Researcher: The target is an archaeal nitroreductase, possibly one domain of it, with this sequence: MKSDELNEMQREAEEKREPDYDISPMFIHRWSPRALGRDMEEDELKALFEAARWAPSSYNNQSWRFIYSTYEDEEFEEFVGLLDEFNESWAEPSYALIVLASKTTFDHNGEPSVTHSFDTGSAWENLALEAASRGLVAHGMQGFDYEKAKEVLDIPEEFEVEAMIAVGSKEDESQLPEDARVEPNGRKSMDEIVSRGSFDF

The starting binder is this nanobody: EVQLVESGGGLVQAGESLRLSCAASGSIANAYLVGWYRQPPGKQREGVAAIFIDGKIYYAESVKGRFAISKANAKNTVYLQMNSLRPEDTAVYYCKVQLGKKSYWGQGTQVTVSS

Where does it sit?

Modeller: On a largely acidic surface that includes target D84 to F86, Q142 to E147 and E160 to E162, along with the basic R34. Every structure and binding outcome here is predicted, and nothing is measured. Numbering runs sequentially along each chain and follows no antibody scheme.

Researcher: What does Y32H/S103E, in CDR1 and CDR3, do?

Modeller: The design ranks far worse than the start. Binder Y32 originally rests against target Q142 and G143, while S103 grazes target D145 and E147. The mutant cannot be placed reliably. A glutamate near those acids may be repelled, but either mutation could be responsible.

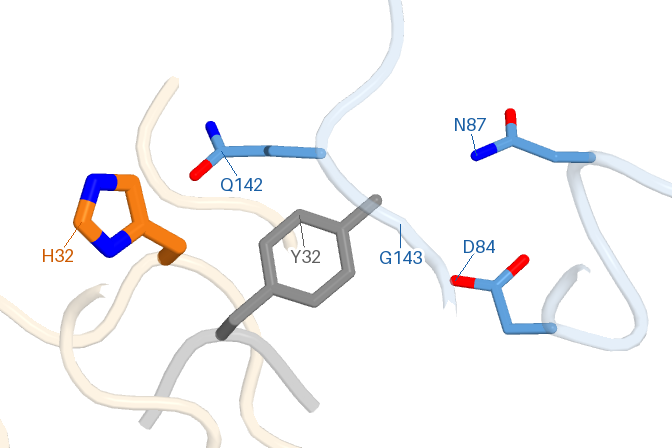
Y32H near target Q142 and G143, with the old side chain gray, the new one orange and target residues blue. Throughout, dashed lines are the polar contacts of just the one model drawn; the description keeps to bonds found in a majority of the models.

Researcher: And S103T alone?

Modeller: Computed binding is about unchanged, so the start remains the running best. Threonine, another small hydroxyl side chain, only brushes target D145 and E147, as serine does.

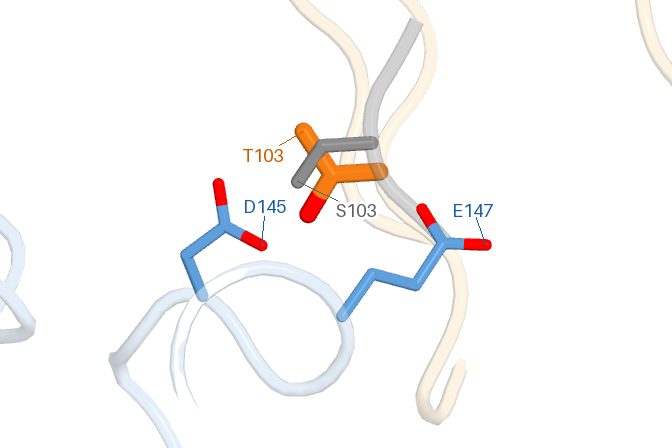
S103T beside target D145 and E147.

Researcher: What about F52P in CDR2?

Modeller: It ranks worse. The binder's phenylalanine lies against target D84 and F86, and with proline the pose is uncertain. Losing the ring or constraining the backbone could account for that.

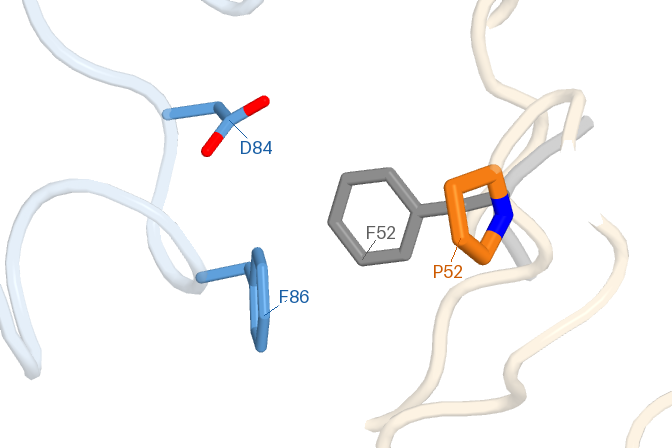
F52P with target D84 and F86.

Researcher: How does L33K in CDR1 fare?

Modeller: Computed binding goes down. Binder L33 hardly reaches target D84, and although lysine might seem suited to that acid, no dependable pose emerges. The contacts don't explain the drop.

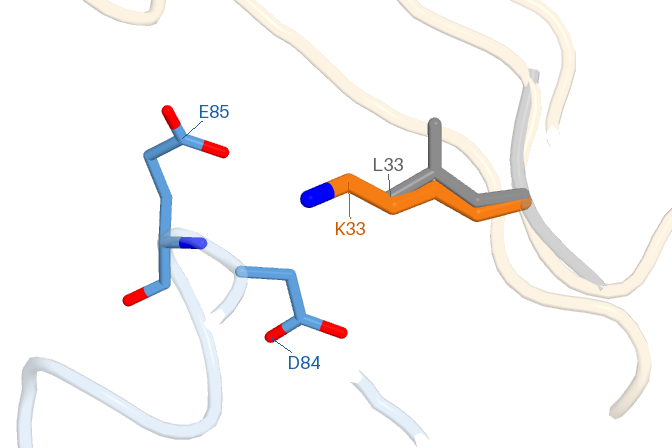
L33K laid onto the earlier pose, near target D84 and E85.

Researcher: What happens with Y32W/S103V?

Modeller: This design ranks worse. Its placement is unclear, so I can't tell whether tryptophan keeps tyrosine's packing against target Q142 and G143. The larger ring may fit poorly, or valine may be ill suited beside target D145 and E147.

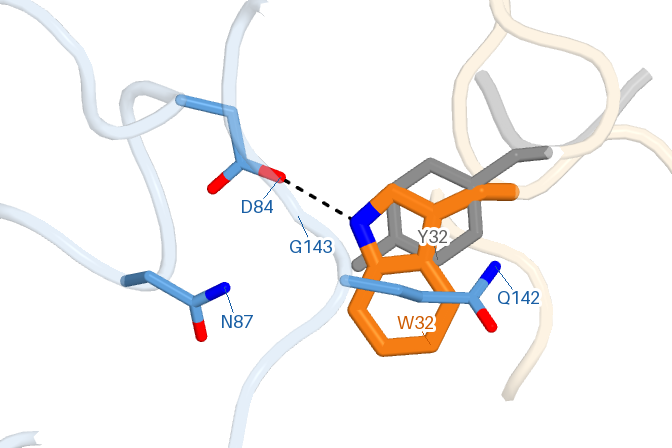
Y32W with target D84, N87, Q142 and G143.

Researcher: And Y32S/K101I, in CDR1 and CDR3?

Modeller: Computed binding goes far down. Binder K101 lies along target Y146, forms salt bridges with E160 and E162, and hydrogen-bonds to the V161 backbone. Isoleucine's side chain cannot make those polar contacts, and serine lacks the ring of binder Y32. Either loss could matter, and the mutant has no trustworthy pose.

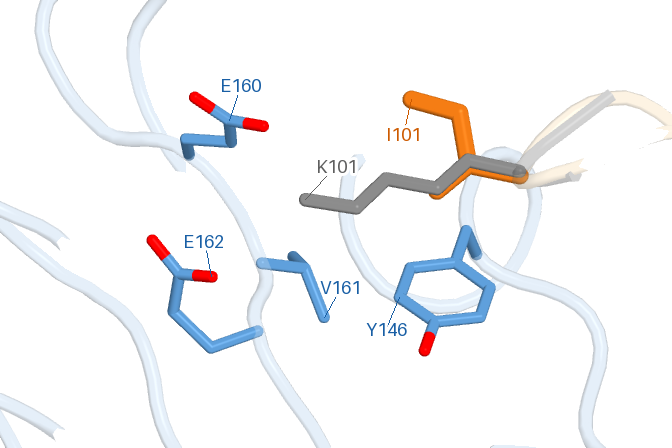
K101I laid onto the earlier pose, near target Y146, E160, V161 and E162.

Researcher: What about K56E/S103Q, in CDR2 and CDR3?

Modeller: It ranks far better and becomes the running best. Binder K56 puts a positive charge near target R34, whereas E56 removes that likely repulsion while scarcely contacting it. Binder Q103 reaches further than serine, hydrogen-bonding to the target F144 backbone and resting on D145. Elsewhere, binder Y37 gains a hydrogen bond and packing with target D84, binder R45 pairs with target E85, and binder F52 leaves target F86. Neither mutation can take sole credit.

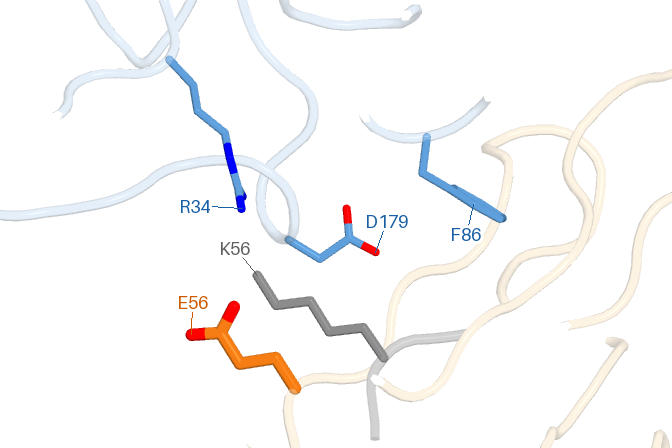
K56E with target R34, F86 and D179.

Researcher: On that background, what does Y32H/K101R do?

Modeller: It ranks worse. Binder H32 gains a hydrogen bond to target Q142 but loses tyrosine's packing on G143. Binder R101 keeps lysine's contacts and adds a salt bridge to target E162, absent in the running best. With binder L33 and F52 also gaining packing, the contacts don't explain the decline.

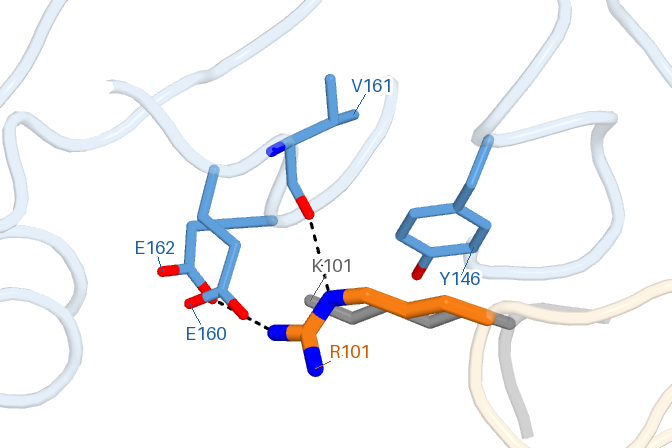
K101R with target Y146, E160, V161 and E162.

Researcher: How about Y58M in CDR2?

Modeller: Computed binding goes up by a large margin, making this the running best. Before the mutation, binder Y58 hydrogen-bonds to target R34 and leans on both R34 and F86. Methionine keeps only the F86 contact, and binder E61 now meets target P177. A flexible, nonpolar side chain may settle better against the phenyl ring and leave target R34 freer to pair with binder E56.

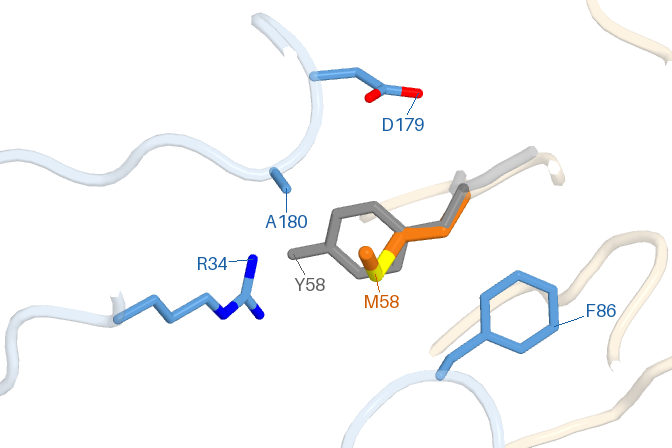
Y58M with target R34, F86, D179 and A180.

Researcher: What comes of Y32E/K96L, in CDR1 and CDR3?

Modeller: The design ranks far worse and has no reliable pose. Leucine cannot keep the salt bridge from binder K96 to target D84, and glutamate replaces the ring lying on target Q142 and G143. Both make the binder more negative, which probably suits this acidic surface poorly.

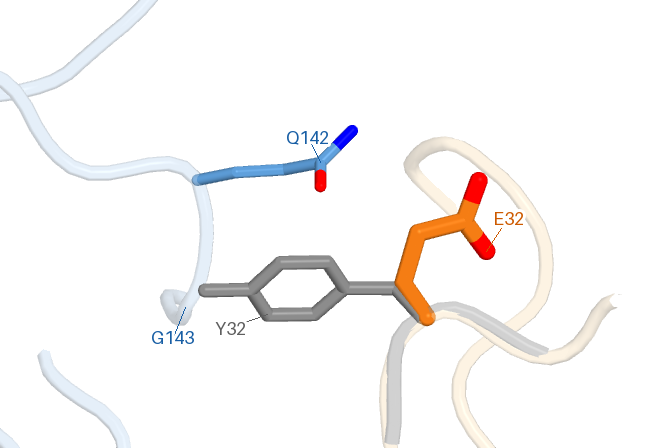
Y32E laid onto the earlier pose, near target Q142 and G143.

Researcher: And K96D by itself?

Modeller: Computed binding goes down sharply. The lysine paired with target D84 becomes an acid, and the binder's placement turns uncertain. Attraction plausibly gives way to repulsion.

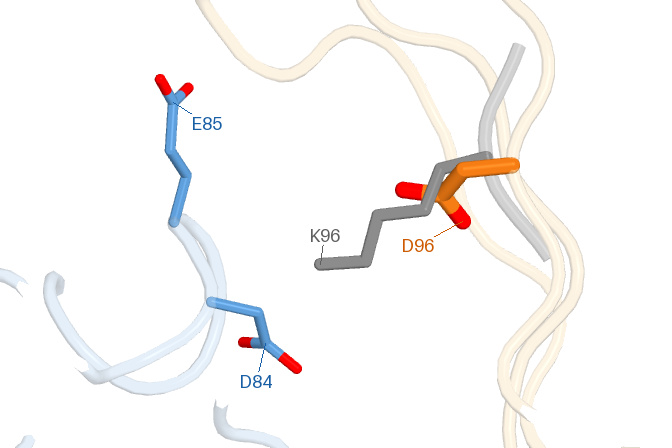
K96D beside target D84 and E85.

Researcher: What does E56W/Q98L, in CDR2 and CDR3, give?

Modeller: A design that ranks worse. Binder W56 lies against target R34, but glutamate's salt bridge there is gone. Binder L98 touches target G143 in place of glutamine's hydrogen bond to the Q142 backbone. Binder Q103 also switches its hydrogen bond from target F144 to D145, and binder E61 leaves target P177. The new packing seemingly fails to repay these losses.

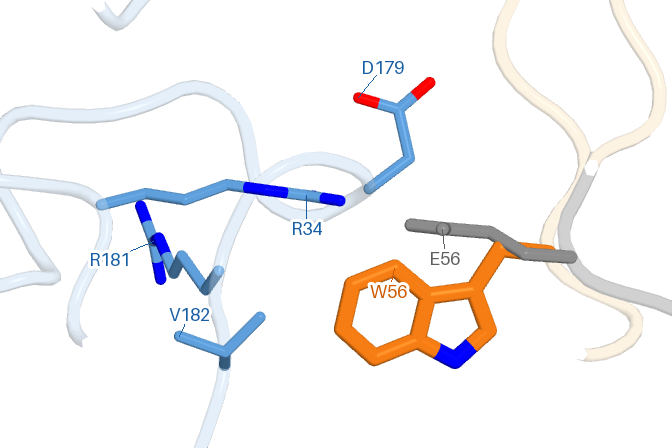
E56W with target R34, D179, R181 and V182.

Researcher: What about A50M in CDR2?

Modeller: It ranks far worse. Binder A50 already sits against target F86, so methionine probably lacks room, though there is no firm pose to confirm crowding.

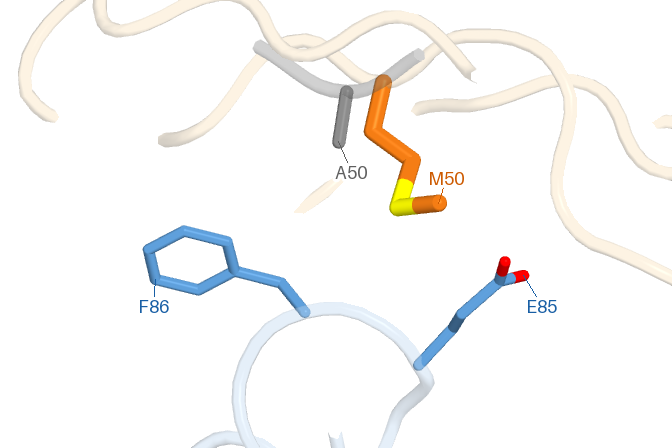
A50M beside target E85 and F86.

Researcher: How does K96R fare?

Modeller: Computed binding goes far down. Arginine keeps the salt bridge to target D84 and packs against it, but binder Y37 loses its own packing there, and binder R45 loses its bridge to target E85. The bulkier group may disturb these neighbours, so charge alone seems insufficient.

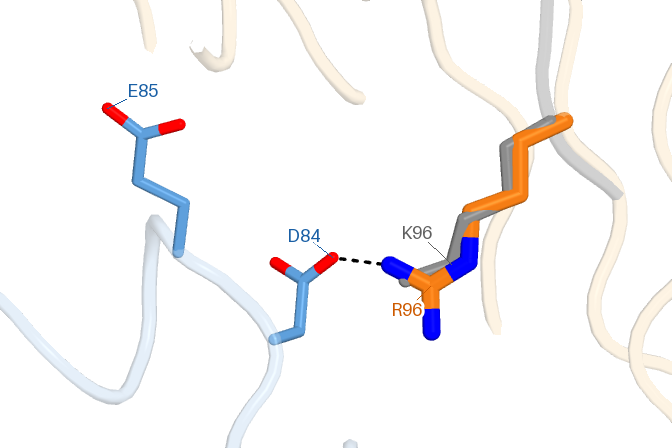
K96R beside target D84 and E85.

Researcher: And Y32F/E56K?

Modeller: It ranks about level, and the running best stands. Binder F32 covers target Q142 and G143 as tyrosine does, suggesting the hydroxyl is dispensable. Binder K56 trades the salt bridge with target R34 for a like-charge approach, but hydrogen-bonds to the target D179 backbone. These effects may offset each other, which cautions against crediting the earlier gain to K56E alone.

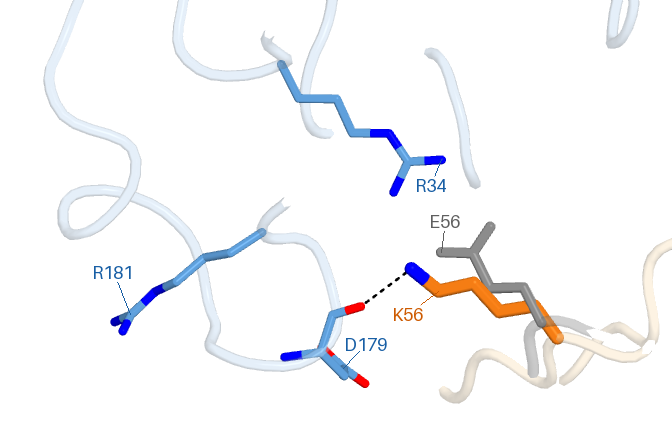
E56K with target R34, D179 and R181.

Researcher: What does Y59K in CDR2 do?

Modeller: Computed binding holds roughly steady, and the mutation isn't kept. Binder Y59 only skims target F86 and D179, and lysine skims just F86, so the position looks peripheral.

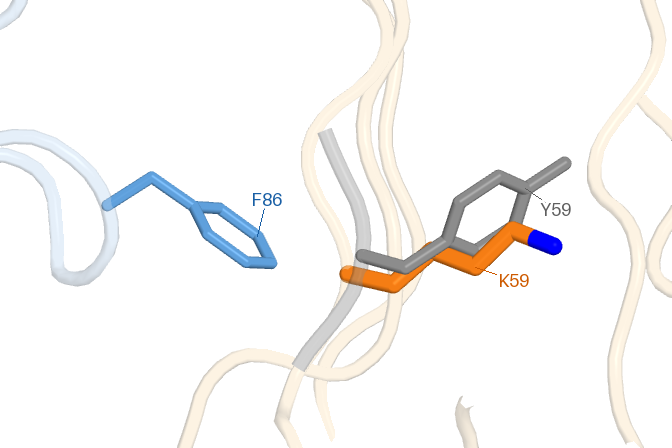
Y59K near target F86.

Researcher: Which design is best overall?

Modeller: The one carrying K56E/Y58M/S103Q, which ranks far better than the start and has a confidently predicted interface: EVQLVESGGGLVQAGESLRLSCAASGSIANAYLVGWYRQPPGKQREGVAAIFIDGEIMYAESVKGRFAISKANAKNTVYLQMNSLRPEDTAVYYCKVQLGKKQYWGQGTQVTVSS

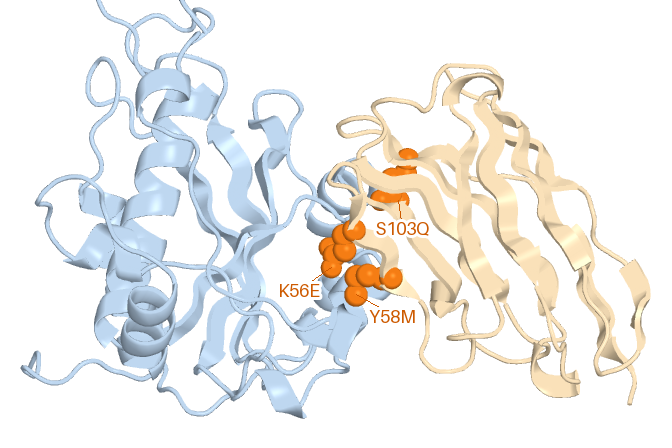
The final complex, with the target pale blue, the binder pale orange and side chains differing from the start as orange spheres.

Researcher: So what does this target want from a binder?

Modeller: The predictions favor positive side chains facing its acids. Binder K96 pairs with target D84, R45 with target E85, K101 with target E160 and E162, K102 with target E147, and K64 with target D179. Of these, only K96 is mutated in isolation, and even arginine is a poor substitute there.

Along target Q142 to D145, they favor tyrosine, or perhaps phenylalanine, at binder position 32, with glutamines at 98 and 103 hydrogen-bonding to the target backbone, though that evidence comes mostly from paired mutations. Around target F86, they favor the binder's small A50 and flexible M58, alongside framework Y37. Binder E56 complements target R34 but may not be essential.

They argue against an acid at binder position 96, added bulk at 50, proline at 52 and lysine at 33. Designs that exchange the binder's charged or hydrogen-bonding side chains at 96, 98 or 101 for nonpolar ones also rank worse, although each carries another mutation.